# Side-chain substitutions in a minibinder against a Blautia transcriptional regulator

Our target was a BlaI/MecI/CopY family transcriptional regulator from Blautia. The site lay mainly along its C-terminal helices, a hydrophobic surface bordered by charged residues.

The target sequence: MFQQLSDTELIIMEYLWSQNIPKTFSEIKAFFEATTNKNWKKQTLSTFLLRLVKKRVLYANHQEAKVTYYPALSSEEYYQQYTSQIIQTSFHGSLTSFISAFTGNKKLSASDKEELMDFLKGL

The starting binder, 63 residues in three helices: MKKKIKKKKKKLIKIVRRILKRSKSSEERIAILFIGAAILYFIANGGSEETKQKLLEAIEKIN

Co-folded model of the target and the binder:
């Protein structure tokens, strides 16, 4: 069953999706701390990595001297599964109902809005 | 046909990644992900021009 990622989990996965090679625990920790300016205990990052493995978006490879982590699915596959699950489960397959839920309470900069709309217009 | 859809999906994901890479609040990130998800669904299901216009209207209303 598809499960959406938390903000922290998404930061980790976006890093891994950008890297194209498996990463060790230490590499992931260094990236996260450099990007977020937060110092984490090893137990905290380990918990997030275990959640990602349980959610089936991350694999842990124990075959080497150090455990390495790599994505179980591409970012394309994640967003497609996320889309399908929300539209099917919460909006009964209705794309217009899904979009209508966003119009009242969301925040988006004018430049980001225009960029997404321009892409959609060109379809 | 599948090749054109795949290219459109890849382009959208690059746009979403670029936008998310800029400093965004949690609320903005959620909005970008949901809009991206809606456009992916539109591409995948061969959406009509009517549905496209409804999506554009909905996106425009976001503050």
């Amino acid at each position: 069953m598809f499960q959406q990622l938390s903000d922290t989990e998404l930061i980790i996965m976006e890093y891994l999706w950008s890297q194209n090679i498996p990463k060790t625990f230490s590499e992931i920790k260094a990236f996260f701390e450099a990007t977020t300016n937060k110092n984490w205990k090893k137990q905290t990052l380990s918990t997030f990595l275990l959640r990602l493995v349980k959610k089936r978006v991350l694999y842990a490879n124990h075959q080497e001297a150090k455990v390495t982590y790599y994505p179980a699915l591409s970012s394309e596959e994640y967003y497609q599964q996320y889309t399908s699950q929300i539209i099917q489960t919460s909006f009964h397959g209705s794309l217009t109902s899904f979009i209508s839920a966003f119009t009242g309470n969301k925040k988006l900069s004018a430049s980001d809005k225009e960029e997404l709309m321009d892409f959609l217009k060109g379809l | 046909m599948k090749k054109k859809i795949k290219k459109k999906k890849k382009k959208l994901i690059k746009i979403v990644r670029r936008i998310l890479k800029r400093s965004k609040s949690s609320e903005e990130r959620i909005a970008i992900l949901f809009i991206g998800a809606a456009i992916l669904y539109f591409i995948a299901n061969g959406g009509s021009e009517e549905t496209k216009q409804k999506l554009l209207e909905a996106i425009e209303k976001i503050n």

Every structure and outcome here was computed rather than measured, with changes in binding reflecting how a structure prediction model rated each interface. In each round, a script made a substitution in the best design so far, which we'll call the template.

## Round 1: K61N

K61N left the modelled interaction about the same. On the binder's third helix, Lys61 had only grazed the target's Thr103, and asparagine found no lasting partner, so there was probably little to lose. The starting design remained the template.

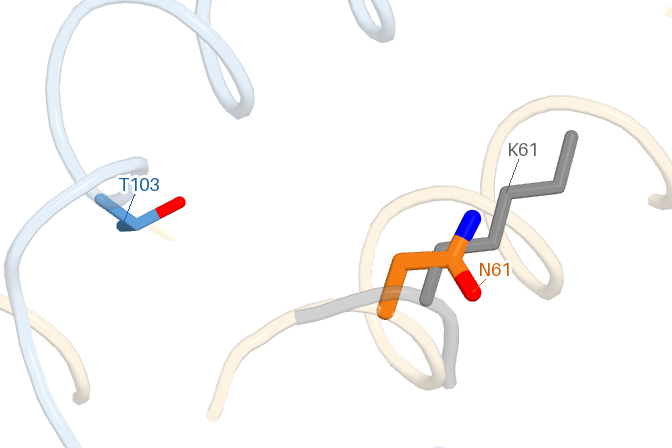
K61N beside the target's Thr103, with the old side chain gray, the new one orange and target residues blue. These views use one predicted model apiece and draw its polar contacts as dashes; the text goes by what most predictions agree on, which may be fewer bonds.

## Round 2: E28F

E28F underperformed in silico and was dropped. The binder's Glu28, on helix 2, had brushed the target's Lys107 and Ser109. An aromatic ring may suit that polar loop poorly, but the model could not place this variant reliably.

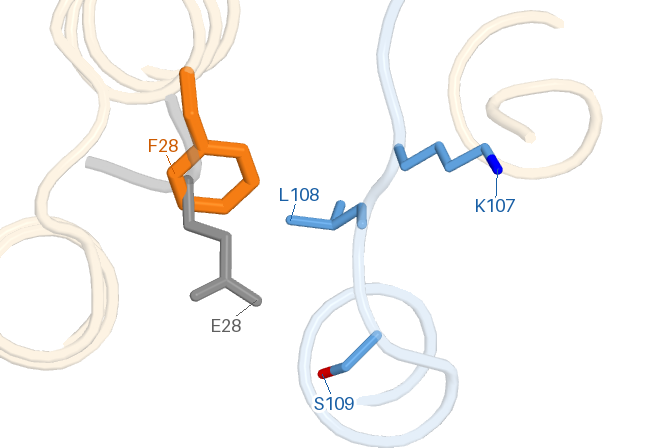
E28F with the target's Lys107, Leu108 and Ser109.

## Round 3: S26R

With S26R, the modelled interaction got much stronger. Ser26, on binder helix 2, had lacked a steady partner, whereas arginine lay against the target's Glu14 and formed a salt bridge. Its length and positive charge probably explain the gain, though the binder's Ile39 also picked up target Leu116. This variant became the template.

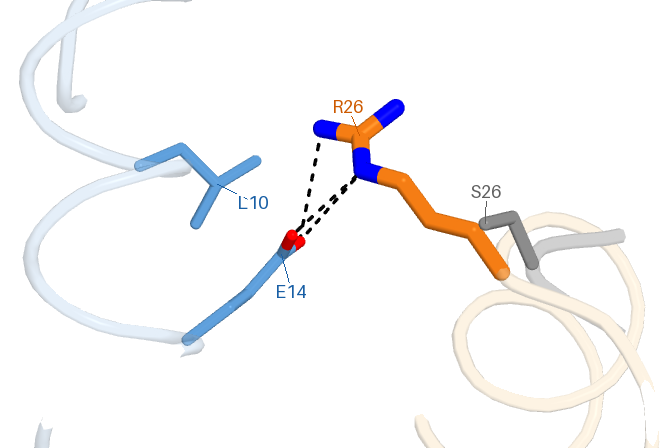
S26R near the target's Leu10 and Glu14, with the old binder laid onto the new pose.

## Round 4: I59Y

The calculation disfavored I59Y, and it was set aside. Ile59, on binder helix 3, had rested against the target's Lys113 and Met117; tyrosine kept only Met117. The larger, more polar ring may have fitted less snugly.

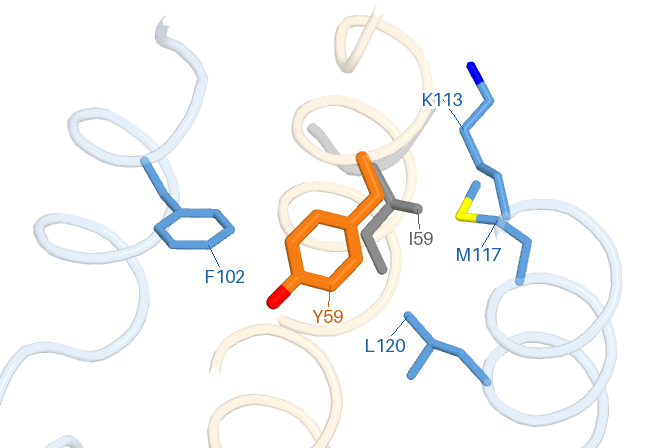
I59Y among the target's Phe102, Lys113, Met117 and Leu120.

## Round 5: A38R

A38R made the design far less likely to bind, by the model, so alanine stayed. Ala38, on binder helix 2, had sat against the target's Ile99. The variant had no dependable pose, so we can only infer that this hydrophobic spot could not accommodate a long, charged side chain.

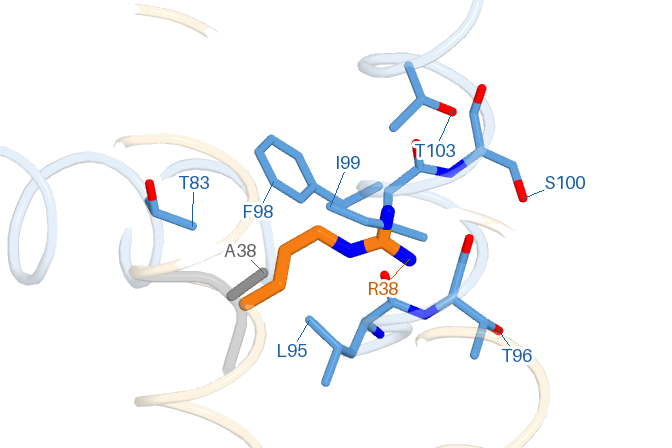
A38R laid onto the earlier design's pose, near the target's Leu95, Phe98 and Ile99.

## Round 6: F34W

F34W weakened the modelled interaction and was not kept. Phe34, on binder helix 2, had nestled among the target's aromatic Tyr79, Tyr82, Phe98 and Phe102. Tryptophan retained these and added Thr83 and Ile86, but binder Ala38 and Ile39 lost target Ile99 and Leu116, respectively. Perhaps the extra bulk disturbed the packing further along the helix.

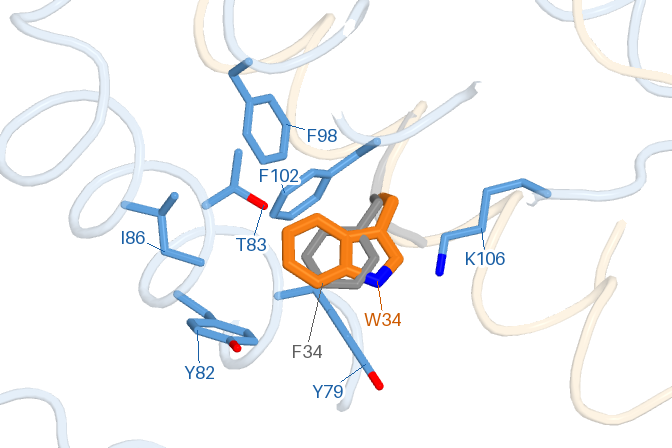
F34W among the target's Tyr79, Tyr82, Thr83, Ile86, Phe98 and Phe102.

## Round 7: I19H

I19H underperformed by a wide margin in silico and was discarded. Ile19, on binder helix 1, had touched the target's Asp112, Glu115 and Leu116. Histidine hydrogen-bonded to both acids but lost the leucine, while salt bridges from binder Arg17 to target Glu76 and binder Arg22 to target Glu115 disappeared. The new hydrogen bonds apparently could not repay those losses.

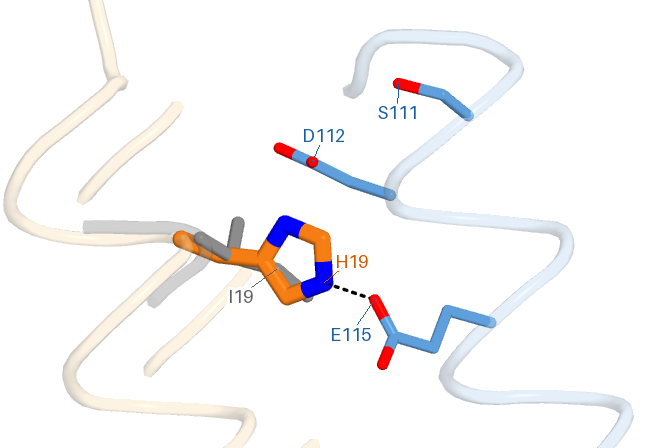
I19H near the target's Asp112 and Glu115, with the old binder laid onto the new pose.

## Round 8: R26M

Back at binder position 26, R26M was heavily disfavored by the calculation. Methionine lay against the target's Ile11 and Glu14 but, being neutral, could not form arginine's salt bridge. The binder's Arg29 paired with that glutamate instead, which seemed a poor replacement. Arg26 stayed.

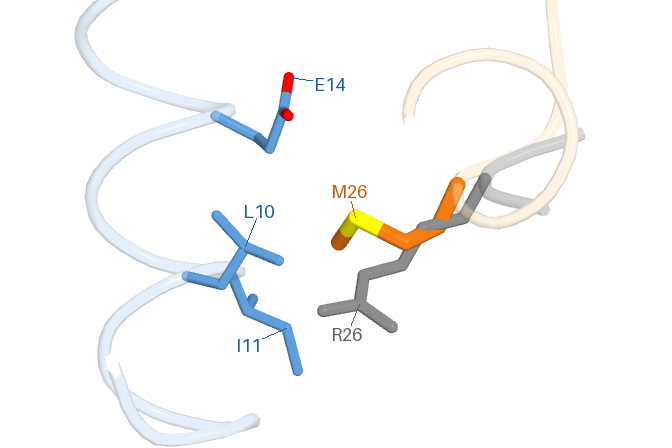
R26M with the target's Leu10, Ile11 and Glu14.

## Round 9: R26Y

R26Y made the modelled interaction weaker, and the template again kept arginine. Tyrosine merely skimmed the target's Glu14. Serine, methionine and tyrosine had now all fallen short of arginine, suggesting that this position rewarded positive charge more than bulk alone.

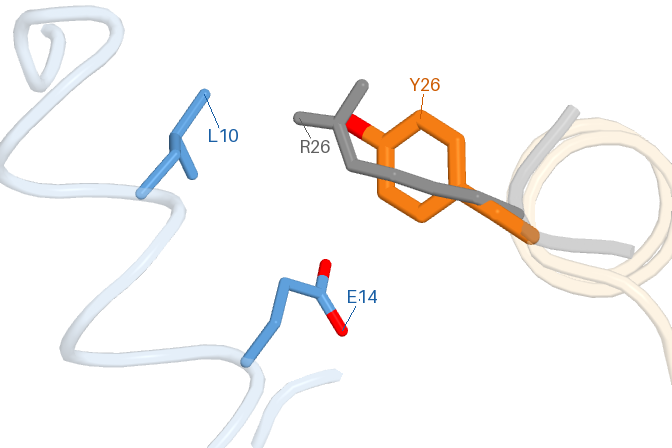
R26Y with the target's Leu10 and Glu14.

## Round 10: F42S

F42S performed on a par with the template in silico and was not adopted. Phe42, on binder helix 2, had contacted the target's Leu95, Leu120 and Leu123, whereas serine scarcely reached Leu95. Other contacts came and went, including a new one between binder Thr51 and target Leu95, but they did not clearly explain why losing the ring cost so little.

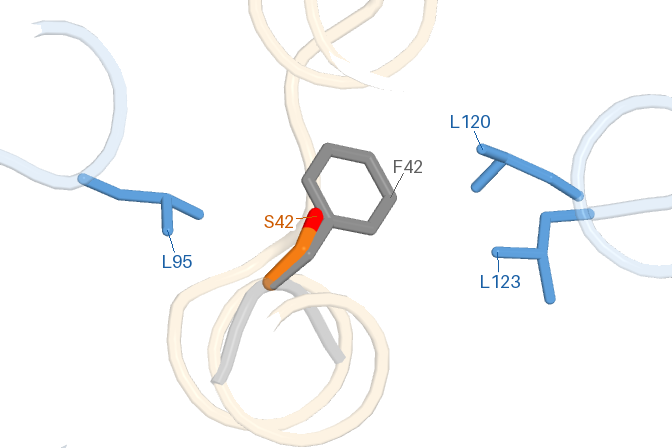
F42S with the target's Leu95, Leu120 and Leu123.

## Round 11: I15L

I15L outperformed the template in silico. On binder helix 1, isoleucine had touched the target's Phe119, and leucine reached Glu115 and Leu116 as well. The two side chains are the same size but branch differently, so shape probably mattered. Packing shifted elsewhere too, with binder Ile35 replacing Ile39 against target Leu116. The template became S26R+I15L.

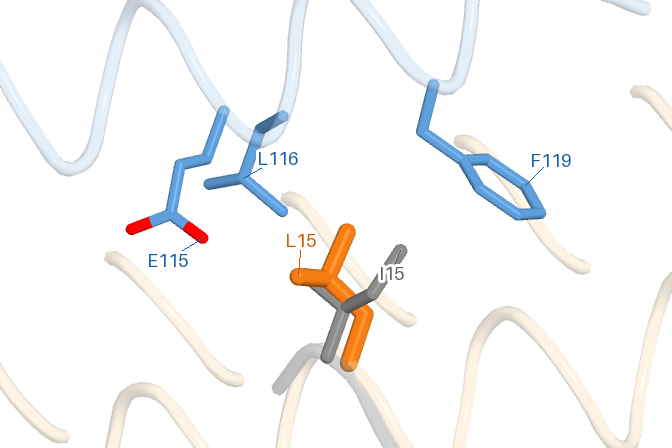
I15L with the target's Glu115, Leu116 and Phe119.

## Round 12: N63F

The modelled interaction got much weaker with N63F, which was dropped. The binder's terminal Asn63 had made a backbone-to-backbone hydrogen bond with the target's Leu108. Phenylalanine lost it and only grazed that loop. Although the bond involved no side chain, the bulky ring may have pulled the backbone out of position.

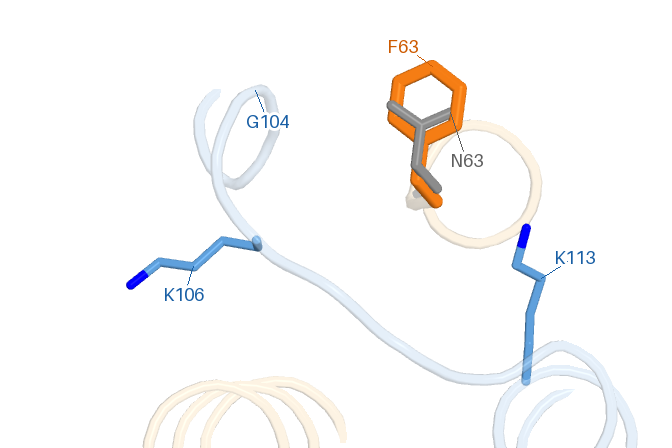
N63F near the target's Gly104, Lys106 and Lys113.

## Round 13: L33I

By the model, L33I was far less likely to bind, so leucine stayed. Leu33, on binder helix 2, had spanned the target's Ser75, Glu76 and Tyr79. Isoleucine kept only Tyr79, and binder Arg26 and Phe34 also lost some packing. As at position 15, branching close to the backbone probably limited the side chain's reach.

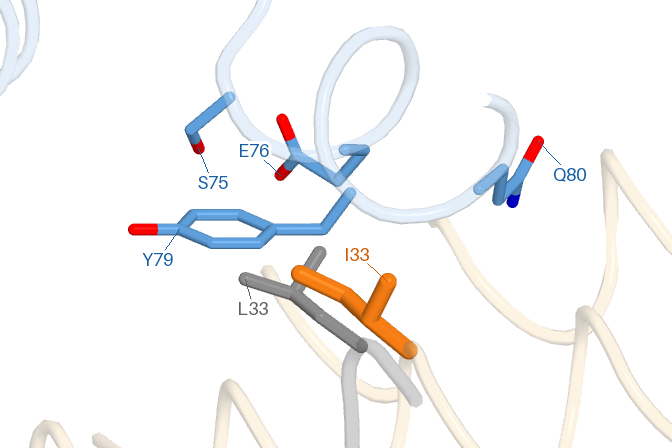
L33I with the target's Ser75, Glu76, Tyr79 and Gln80.

## Round 14: N45Q

The calculation favored N45Q. Asn45, on binder helix 2, had made no consistent contact, while the longer glutamine just reached the target's Leu95. So faint a touch hardly explained the gain. The template became S26R+I15L+N45Q.

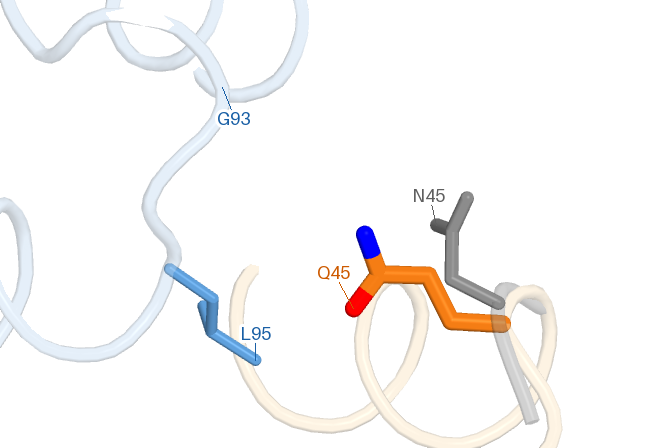
N45Q near the target's Gly93 and Leu95.

## Round 15: E60K

E60K left the modelled interaction essentially unchanged and was not carried forward. At this position on binder helix 3, both residues made a backbone hydrogen bond to the target's Lys113 and leaned on its Met117. Neither contact required a particular charge, which may be why the reversal was tolerated.

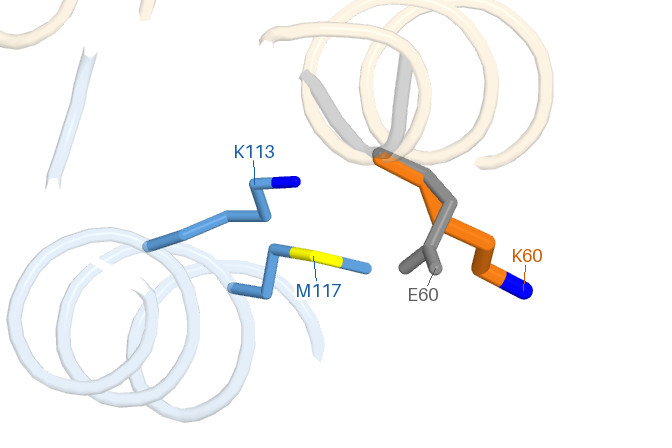
E60K with the target's Lys113 and Met117.

## Round 16: K8W

K8W was neither favored nor disfavored by the calculation, and the template stood. On binder helix 1, lysine and tryptophan each rested against the target's terminal Leu123. The large ring found no additional partner.

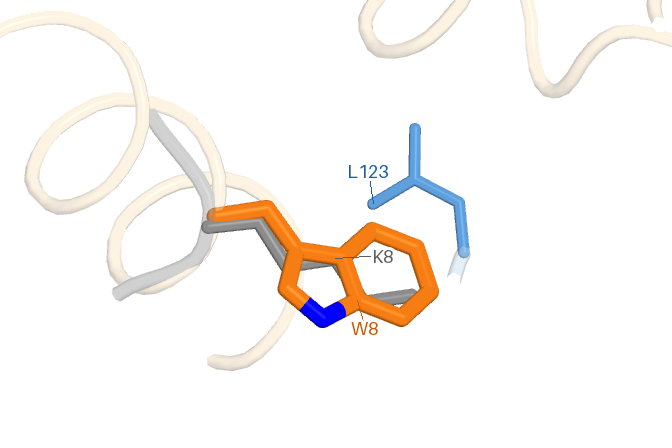
K8W beside the target's Leu123.

## The final design: S26R+I15L+N45Q

The best design overall was S26R+I15L+N45Q. It far outperformed the start in silico, and its interface was predicted with confidence.

Its sequence: MKKKIKKKKKKLIKLVRRILKRSKSREERIAILFIGAAILYFIAQGGSEETKQKLLEAIEKIN

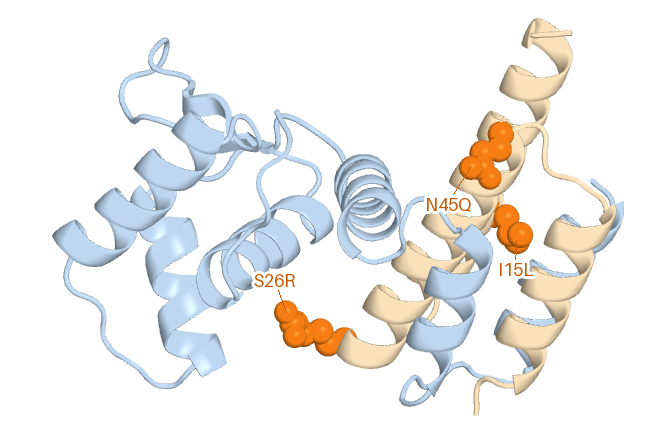
The whole final complex, with the target pale blue, the binder pale orange and the side chains of S26R+I15L+N45Q as orange spheres.

So what did this target want? The predictions favored a hydrophobic face with well-fitted side chains. On binder helix 1, that meant Leu15 and Ile19 around the target's Leu116. On helix 2, it meant Leu33 against target Tyr79, Phe34 in the aromatic cluster, and small Ala38 rather than arginine. On helix 3, it meant aliphatic Ile59 against target Met117.

Around that face, the predictions favored binder Arg26 paired with target Glu14, a terminal Asn63 with its backbone bonded to target Leu108, and, for unclear reasons, Gln45. Binder positions 8, 42, 60 and 61 tolerated the substitution tried at each.

The changes to avoid, by the model, were added aromatic bulk at binder positions 28, 34, 59 and 63, isoleucine at 15 or 33, histidine at 19, arginine at 38, and a neutral side chain at 26.